A helical surface crowded with glutamates, interrupted by arginines and bordered by aliphatic side chains, asks a binder to accommodate both signs of charge while covering nonpolar ground. Such a site, on an archaeal DUF86 domain-containing protein, was the target of an antibody Fv. All structures were predicted, and all changes in binding were computed from them rather than measured.

Target sequence: MGLEIIDKLEMLEEYINNLRELQQHSLEELANDYVLRGAVERYMQVSLECMLDIGEMIISMERIKRPDAYKEIFRTLGENGILPEAFARKLEPAAGFRNVLVHMYAKVDLERLYDNLQKGVEDMELYLEYIARYLAGKED

Starting Fv: VH: EVQLVESGAEVKKPGSSVKVSCKASGYNFLMASTHWVRQAPGQGLEWMGGIILRRGTTYYAQKFQGRVTITADESTSTAYMELSSLRSEDTAVYYCARQLVALPAGFNVWGQGTTVTVSS VL: QSALTQPASVSGSLGQSVTISCTGTSSNIGGYGRVSWYQQHPGKAPNLMIYEHRRPSGVSNRFSGSKSGNTASLTISGLQAEDEADYYCSSEAFKNIYVFGGGTKLTVL

Predicted structure:
């Protein structure tokens, strides 16, 4: 359990670093370069999935009742003191955006994708920090 | 309480070695890396190296490569820094510091510092 | 011979604001370069004040950090006497490899 979570944290950090590099591109570049757009969509998706996976691993490790829906993982972390409750509520829409990325057969709204890229990376970094501090406080 | 407690002050002759210990308490030692930063009298901070205990991986500043060895003992939650071939310019306070693994966090817990004096 | 350049000293009056700069290169601050700021009072260990743009728990909101290009900045508002100290920036120049600035002495007038 501990090794798997640490590996996931390192994966998330790498994904976040890639997203920070992708943030340097303009909306116009994103509109005109399908390779760039694909990279943004993919790294957003895998980062959100990684965050949810980490949350689920902690819920299991702490023997907390599993939520009925994947989208409730952040709320569950907040209710159990793993994340600050206000921050957990701020993250709840991210699970919804992950579902949009996974289920799109039509194009993702480009402005929505760009806005989430520009605004979302900071929250992902903060999530990583709260989780790492939580795990560091756990006794072995 | 999260803390790092370092070994006591040392006086050494040129050409000898020193080994400073840094005992961690109050946190999961495996979830952090431990780093060594020194400060000569009247000078700034200088990173020497660090260890990621979980992976057993060490990293060294180029300046100290070949003279510094950083190790850790998980069973006692203690990190060690050994500096060999001491010179007078190695006279400094040696700090250990903690950083949580896989984060852009800085060194958020520091030891009290160990004074090492190198004189003939 | 610090990898990161800081002014040797800065000063400000009680209640005013000061900004301390930390200039590196594209190989550290301008690249991978995660920046942190430390406060050090005489005879004490350094204390983390800012990591990237965030404050550790317990650090006054008078302290803030920012970064643009190859330069990071620490801003201290509402200067108090206790802010008089040495301030160091650091950068994770390459994964798991760190460098420090030369330090800045802040004098509160």
């Amino acid at each position: 359990m501990g090794l798997e979570i640490i590996d996931k944290l390192e994966m998330l950090e790498e994904y976040i670093n890639n997203l920070r590099e992708l943030q340097q591109h303009s909306l116009e570049e994103l509109a005109n370069d399908y390779v760039l757009r694909g990279a943004v969509e993919r790294y957003m998706q895998v980062s959100l999935e990684c965050m949810l996976d980490i949350g689920e691993m902690i819920i299991s490790m702490e023997r907390i009742k599993r939520p009925d829906a994947y989208k409730e993982i952040f709320r569950t972390l907040g209710e159990n003191g793993i994340l600050p409750e206000a921050f957990a509520r701020k993250l709840e829409p991210a699970a919804g955006f992950r579902n949009v990325l996974v289920h799109m057969y039509a194009k993702v709204d480009l402005e929505r994708l760009y806005d989430n890229l520009q605004k979302g990376v900071e929250d992902m970094e903060l999530y990583l920090e709260y989780i790492a501090r939580y795990l560091a406080g756990k006794e072995d | 309480e999260v803390q790092l407690v370092e070994s006591g002050a040392e006086v050494k002759k040129p050409g000898s070695s020193v080994k400073v210990s840094c005992k961690a308490s109050g946190y999961n030692f495996l979830m952090a890396s431990t780093h060594w930063v020194r400060q000569a009298p009247g000078q700034g901070l200088e990173w020497m190296g660090g260890i990621i205990l979980r992976r057993g991986t060490t990293y060294y500043a180029q300046k100290f490569q070949g003279r510094v060895t950083i190790t850790a003992d998980e069973s006692t939650s203690t990190a060690y820094m050994e500096l060999s071939s001491l010179r007078s310019e190695d006279t400094a306070v040696y700090y250990c510091a903690r950083q949580l693994v896989a984060l852009p966090a800085g060194f958020n817990v520091w030891g009290q510092g160990t004074t090492v004096t190198v004189s003939s | 011979q610090s990898a990161l350049t800081q002014p040797a000293s800065v000063s400000g009056s009680l209640g005013q604001s000061v900004t301390i700069s930390c200039t590196g290169t594209s190989s550290n601050i301008g690249g991978y370069g995660r920046v942190s700021w430390y406060q050090q009072h005489p005879g004490k260990a350094p204390n983390l004040m800012i990591y990237e743009h965030r404050r550790p728990s317990g650090v006054s909101n008078r302290f803030s950090g920012s970064k643009s290009g190859n330069t990071a900045s620490l801003t201290i508002s509402g200067l108090q006497a206790e802010d008089e100290a040495d301030y160091y920036c650091s950068s994770e120049a390459f994964k798991n490899i760190y460098v420090f600035g030369g330090g800045t002495k802040l004098t509160v007038l």

Numbering runs sequentially along each chain, not by an antibody scheme. Binder residues are marked heavy or light, and unmarked residues belong to the target. Each trial was compared with the reference, the best design up to that point.

Trial 1, heavy N28L in CDR-H1, was predicted to leave binding essentially unchanged and was not kept. Leucine lay against M1 where asparagine had lain against A136, but the hydrogen bond to A136 survived, as suits a bond between two backbones.

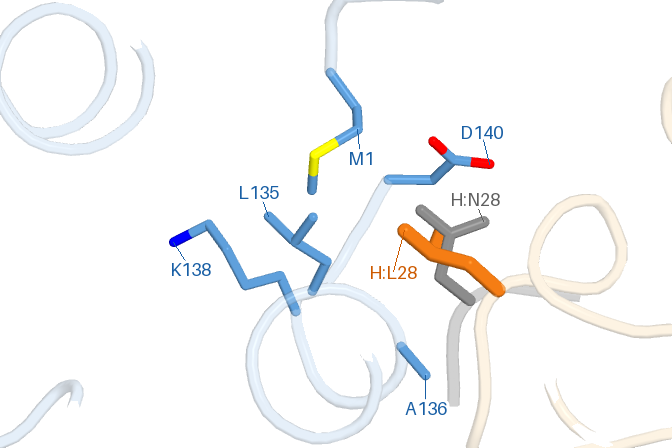
Heavy N28L near M1 and A136, with the old side chain gray, the new one orange and target residues blue. Throughout, dashed lines are the polar contacts of just the one model drawn; only those that persist from model to model count as bonds in the text.

In trial 2, heavy M31G in CDR-H1 came out far behind in the prediction. Methionine had covered the nonpolar side chains of I6, L135 and A136, whereas the glycine variant could not be placed reliably. Removing the side chain probably left this patch uncovered and may have loosened the loop.

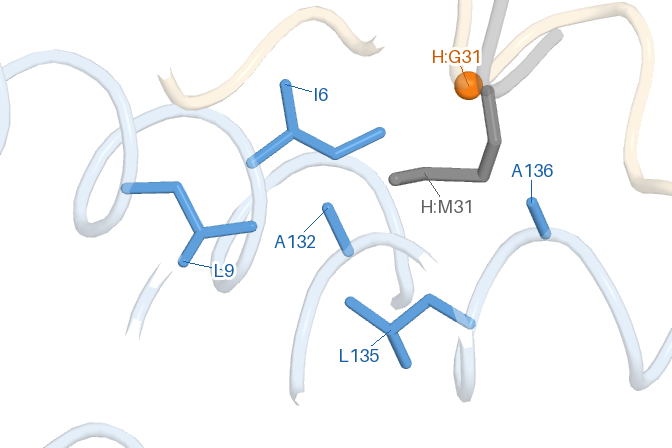
Heavy M31G beside I6, L135 and A136.

Heavy L100Y, the CDR-H3 swap of trial 3, was predicted to weaken binding. Leucine had rested against R133. The larger, stiffer tyrosine may not have fitted there, although the variant's geometry was too uncertain to show this.

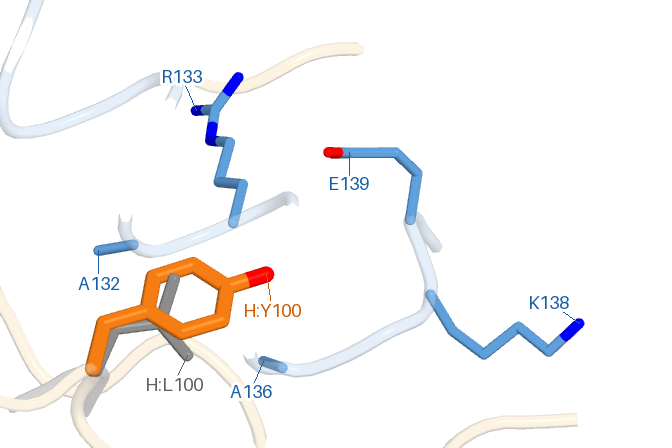
Heavy L100Y with A132, R133 and A136.

Trial 4 combined heavy R54H in CDR-H2 with light Y32N in CDR-L1, was predicted to strengthen binding, and became the reference. Arginine had touched L3 and I6; histidine kept I6 and added packing and a hydrogen bond with E10. Light position 32 stayed peripheral, grazing N17 and E21 instead of E13 and N17. A compact polar ring plausibly suited the boundary between I6 and E10, but neither swap was tested alone.

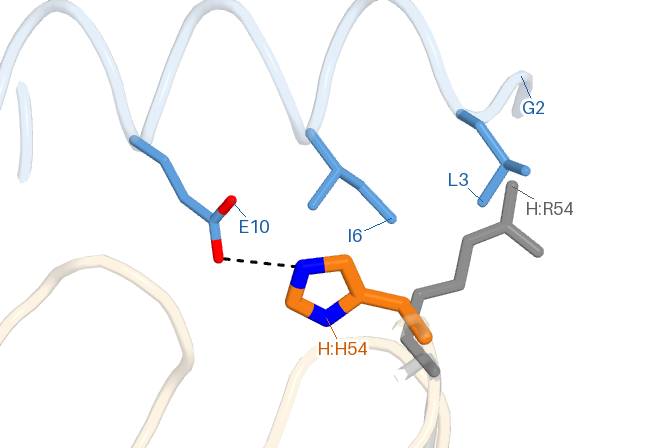
Heavy R54H near L3, I6 and E10.

In trial 5, heavy M31Y was predicted to be tolerated, without displacing the reference. Tyrosine preserved the contacts with I6, L135 and A136, and met G2 in place of M1 and A132. Set beside the glycine result, this suggested a need for hydrophobic bulk more than for methionine itself.

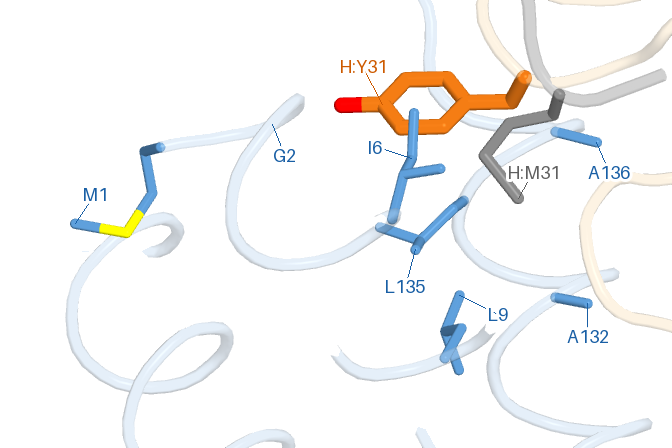
Heavy M31Y among G2, I6, L135 and A136.

Trial 6 paired heavy H54K with light R34Q in CDR-L1 and was predicted to be severely damaging. The histidine had engaged I6 and E10, while the arginine, despite lying near R20, had formed a salt bridge with E13 and a hydrogen bond with N17. No dependable arrangement emerged for the variant, so disruption of either set of contacts, or both, could have been responsible.

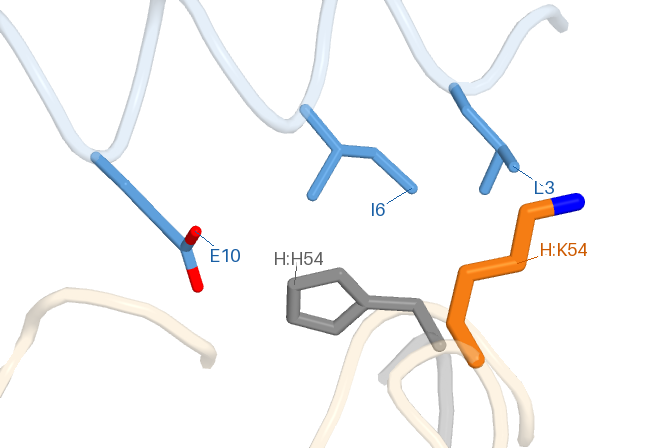
Heavy H54K laid onto the earlier design's pose, near L3, I6 and E10.

Heavy R55K in CDR-H2, trial 7, came out level in the prediction, and arginine was retained. Both side chains formed a salt bridge with E10, which implied that positive charge mattered more here than the group carrying it.

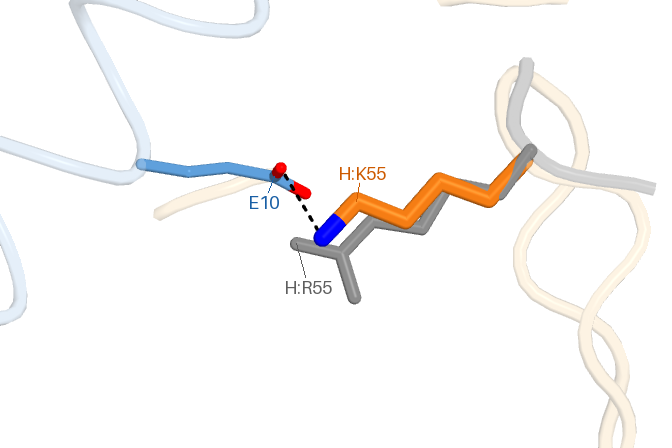
Heavy R55K beside E10.

Trial 8 placed heavy L103P in CDR-H3 and was predicted to weaken binding. Leucine had lain against E129 and A132, whereas proline met L128 and E129, and heavy M31 lost touch with M1. Proline's short reach and constrained backbone may have cost more than a new hydrogen bond from light N32 to E21 returned.

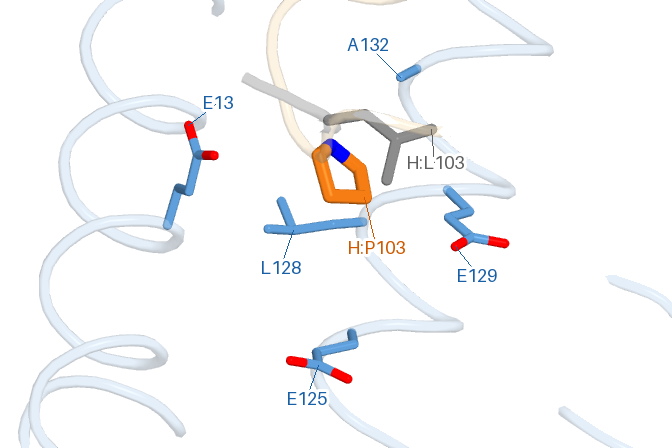
Heavy L103P with L128, E129 and A132.

With heavy V101D in the same loop, trial 9 fell far behind in the prediction. Valine had only brushed I6, E10 and A132, and the variant's placement was uncertain, so contacts alone did not explain so large a loss. A carboxylate near nonpolar I6 and acidic E10 would probably suffer both desolvation and repulsion.

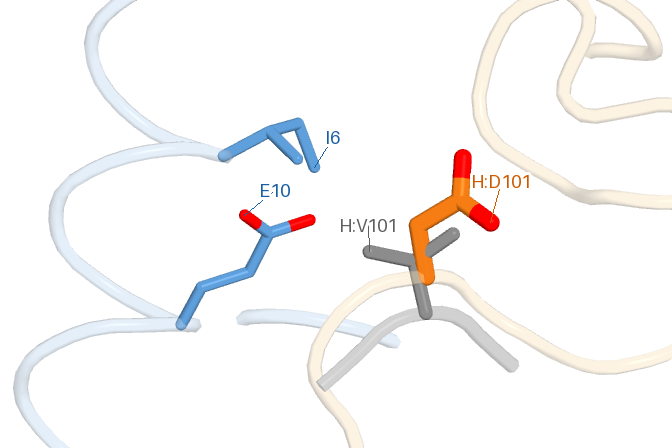
Heavy V101D near I6 and E10.

Light N32H, in trial 10, made no appreciable difference to predicted binding and was set aside. Histidine settled against E21, which asparagine had scarcely reached, and light H53 gained hydrogen bonds to R20 and E125. These polar contacts perhaps only replaced comparable ones with water.

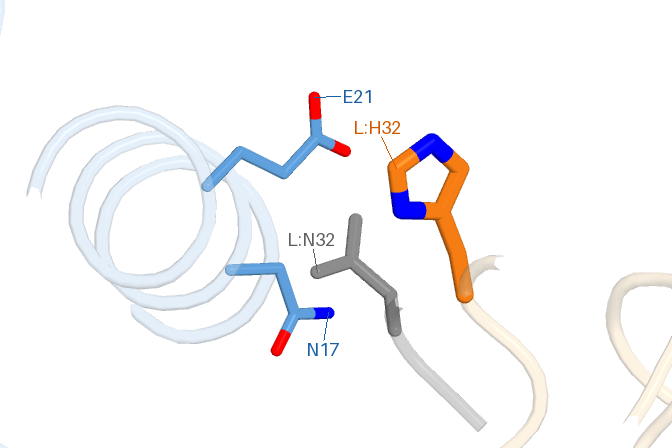
Light N32H beside N17 and E21.

In trial 11, light K95H in CDR-L3 was predicted to be damaging. Lysine had made only marginal contact with E13 in the reference, and histidine held no consistent contact. That difference explained little, though losing a positive charge near an acidic surface may have reduced longer-range attraction.

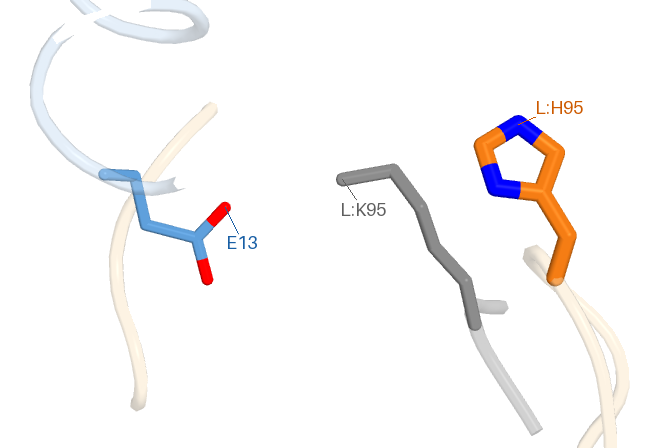
Light K95H near E13.

Trial 12, heavy N108D in CDR-H3, was predicted to strengthen binding greatly and became the reference. Asparagine had hardly reached R133, but the similarly sized aspartate formed a salt bridge with it. Light N32 also gained a hydrogen bond to E21, and light Y51 a contact with E129. The likeliest source of the gain was the pairing of a basic residue on an otherwise largely acidic face.

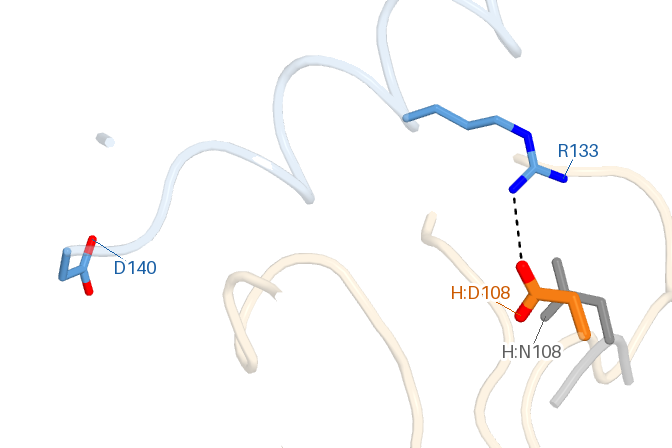
Heavy N108D with R133 and D140.

Heavy G106R, also in CDR-H3, came out ahead in the prediction in trial 13 and was carried forward. Glycine had offered no stable contact, whereas arginine reached E129 in a salt bridge. Heavy P104 now met E13 and light N32 met R20, while light Y51 let go of E129 and light R34 lost its bridge to E13. The new contacts apparently outweighed those surrendered.

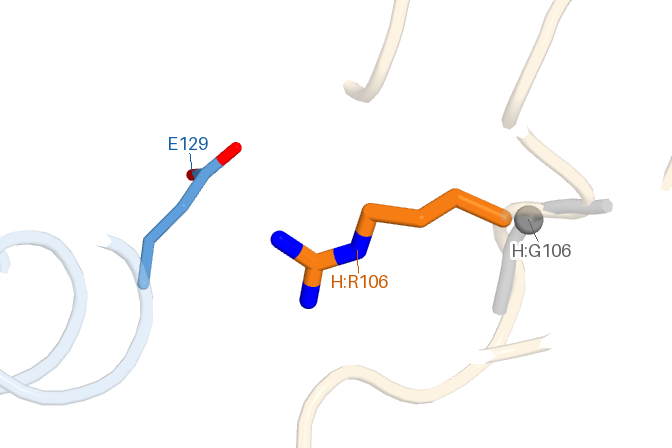
Heavy G106R beside E129.

Trial 14 joined heavy L100R to light E52D in CDR-L2 and was predicted to weaken binding sharply. Like leucine, the arginine lay against R133, but it brought like charges together, and the bridge from heavy D108 to R133 disappeared. Light D52 kept the glutamate's bridge to R20 while sitting close to acidic E125. Disturbance around R133 was a plausible cause, though the two swaps could not be separated.

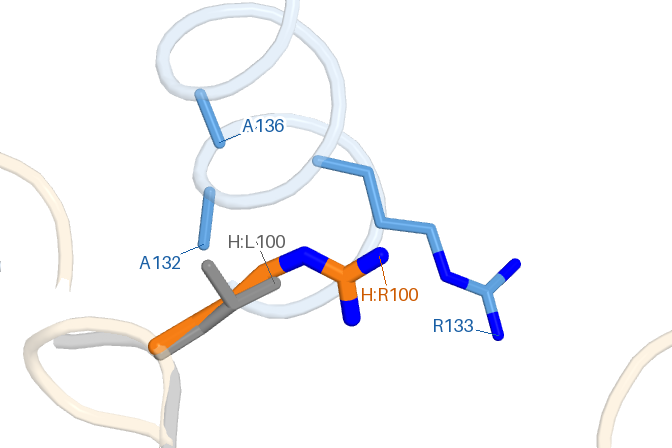
Heavy L100R near A132, R133 and A136.

In trial 15, heavy P104R in CDR-H3 was predicted to be neutral, and the reference stood. Arginine kept proline's contact with E13 and added salt bridges to E13 and E14, while several other contacts shifted. The loss of proline's rigidity may have cancelled the benefit of those pairs.

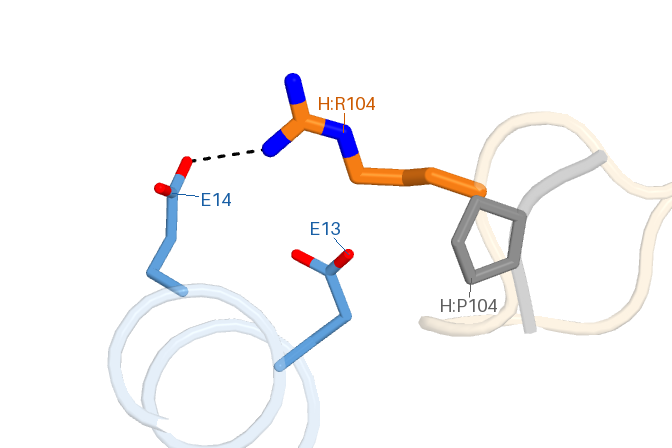
Heavy P104R with E13 and E14.

Heavy N28L and light R34D together, in trial 16, came out behind in the prediction. Leucine again preserved the backbone bond to A136, this time lying against K138. Aspartate turned a repulsion with R20 into a salt bridge, but gave up arginine's links to N17 and E125, and light N32 lost its hold on R20. Since heavy N28L alone had been tolerated in an earlier background, the light swap was the likelier cause.

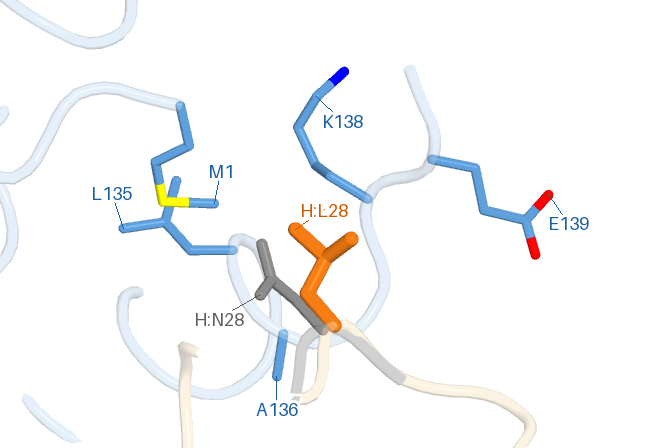
Heavy N28L near M1, A136 and K138.

Trial 17, heavy Y27R in CDR-H1 with light E52A, was predicted to be damaging. Arginine reached E139 where tyrosine had merely skimmed A136, but the neighbouring heavy N28 lost its backbone bond to A136. Alanine, meanwhile, abolished the salt bridge to R20. Either loss could have contributed.

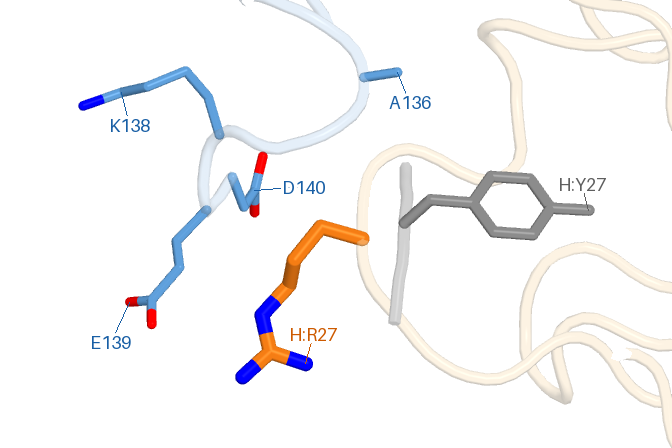
Heavy Y27R beside A136, K138 and E139.

The best design overall was that of trial 13, which carried heavy R54H, heavy G106R, heavy N108D and light Y32N. It came out far ahead of the start in the prediction, with a confidently modelled interface.

Final Fv: VH: EVQLVESGAEVKKPGSSVKVSCKASGYNFLMASTHWVRQAPGQGLEWMGGIILHRGTTYYAQKFQGRVTITADESTSTAYMELSSLRSEDTAVYYCARQLVALPARFDVWGQGTTVTVSS VL: QSALTQPASVSGSLGQSVTISCTGTSSNIGGNGRVSWYQQHPGKAPNLMIYEHRRPSGVSNRFSGSKSGNTASLTISGLQAEDEADYYCSSEAFKNIYVFGGGTKLTVL

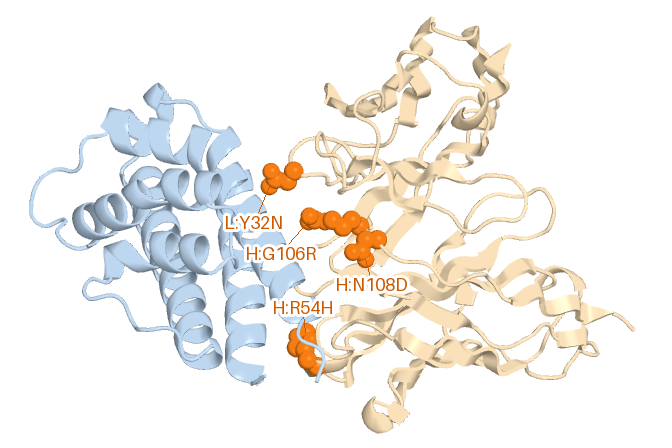
The final complex, with the target pale blue, the binder pale orange and side chains that differ from the start as orange spheres.

Taken together, the predictions favored a nonpolar core surrounded by locally matched charges. The core called for a bulky hydrophobic residue, methionine or tyrosine, at heavy 31 over I6, L135 and A136, and for aliphatic side chains at heavy 100, 101 and 103. The clearest charge preferences were aspartate at heavy 108 facing R133 and arginine at heavy 106 facing E129, while either arginine or lysine served at heavy 55 against E10, and lysine was preferred to histidine at light 95. Histidine at heavy 54, arginine at light 34 and glutamate at light 52 were supported only by paired swaps. Heavy 28, heavy 104 and light 32 accepted alternatives, but extra contacts there brought no predicted gain. The predictions disfavored stripping the side chain from heavy 31, putting tyrosine at heavy 100 or proline at heavy 103, and introducing a charge into the core beside a target charge of the same sign.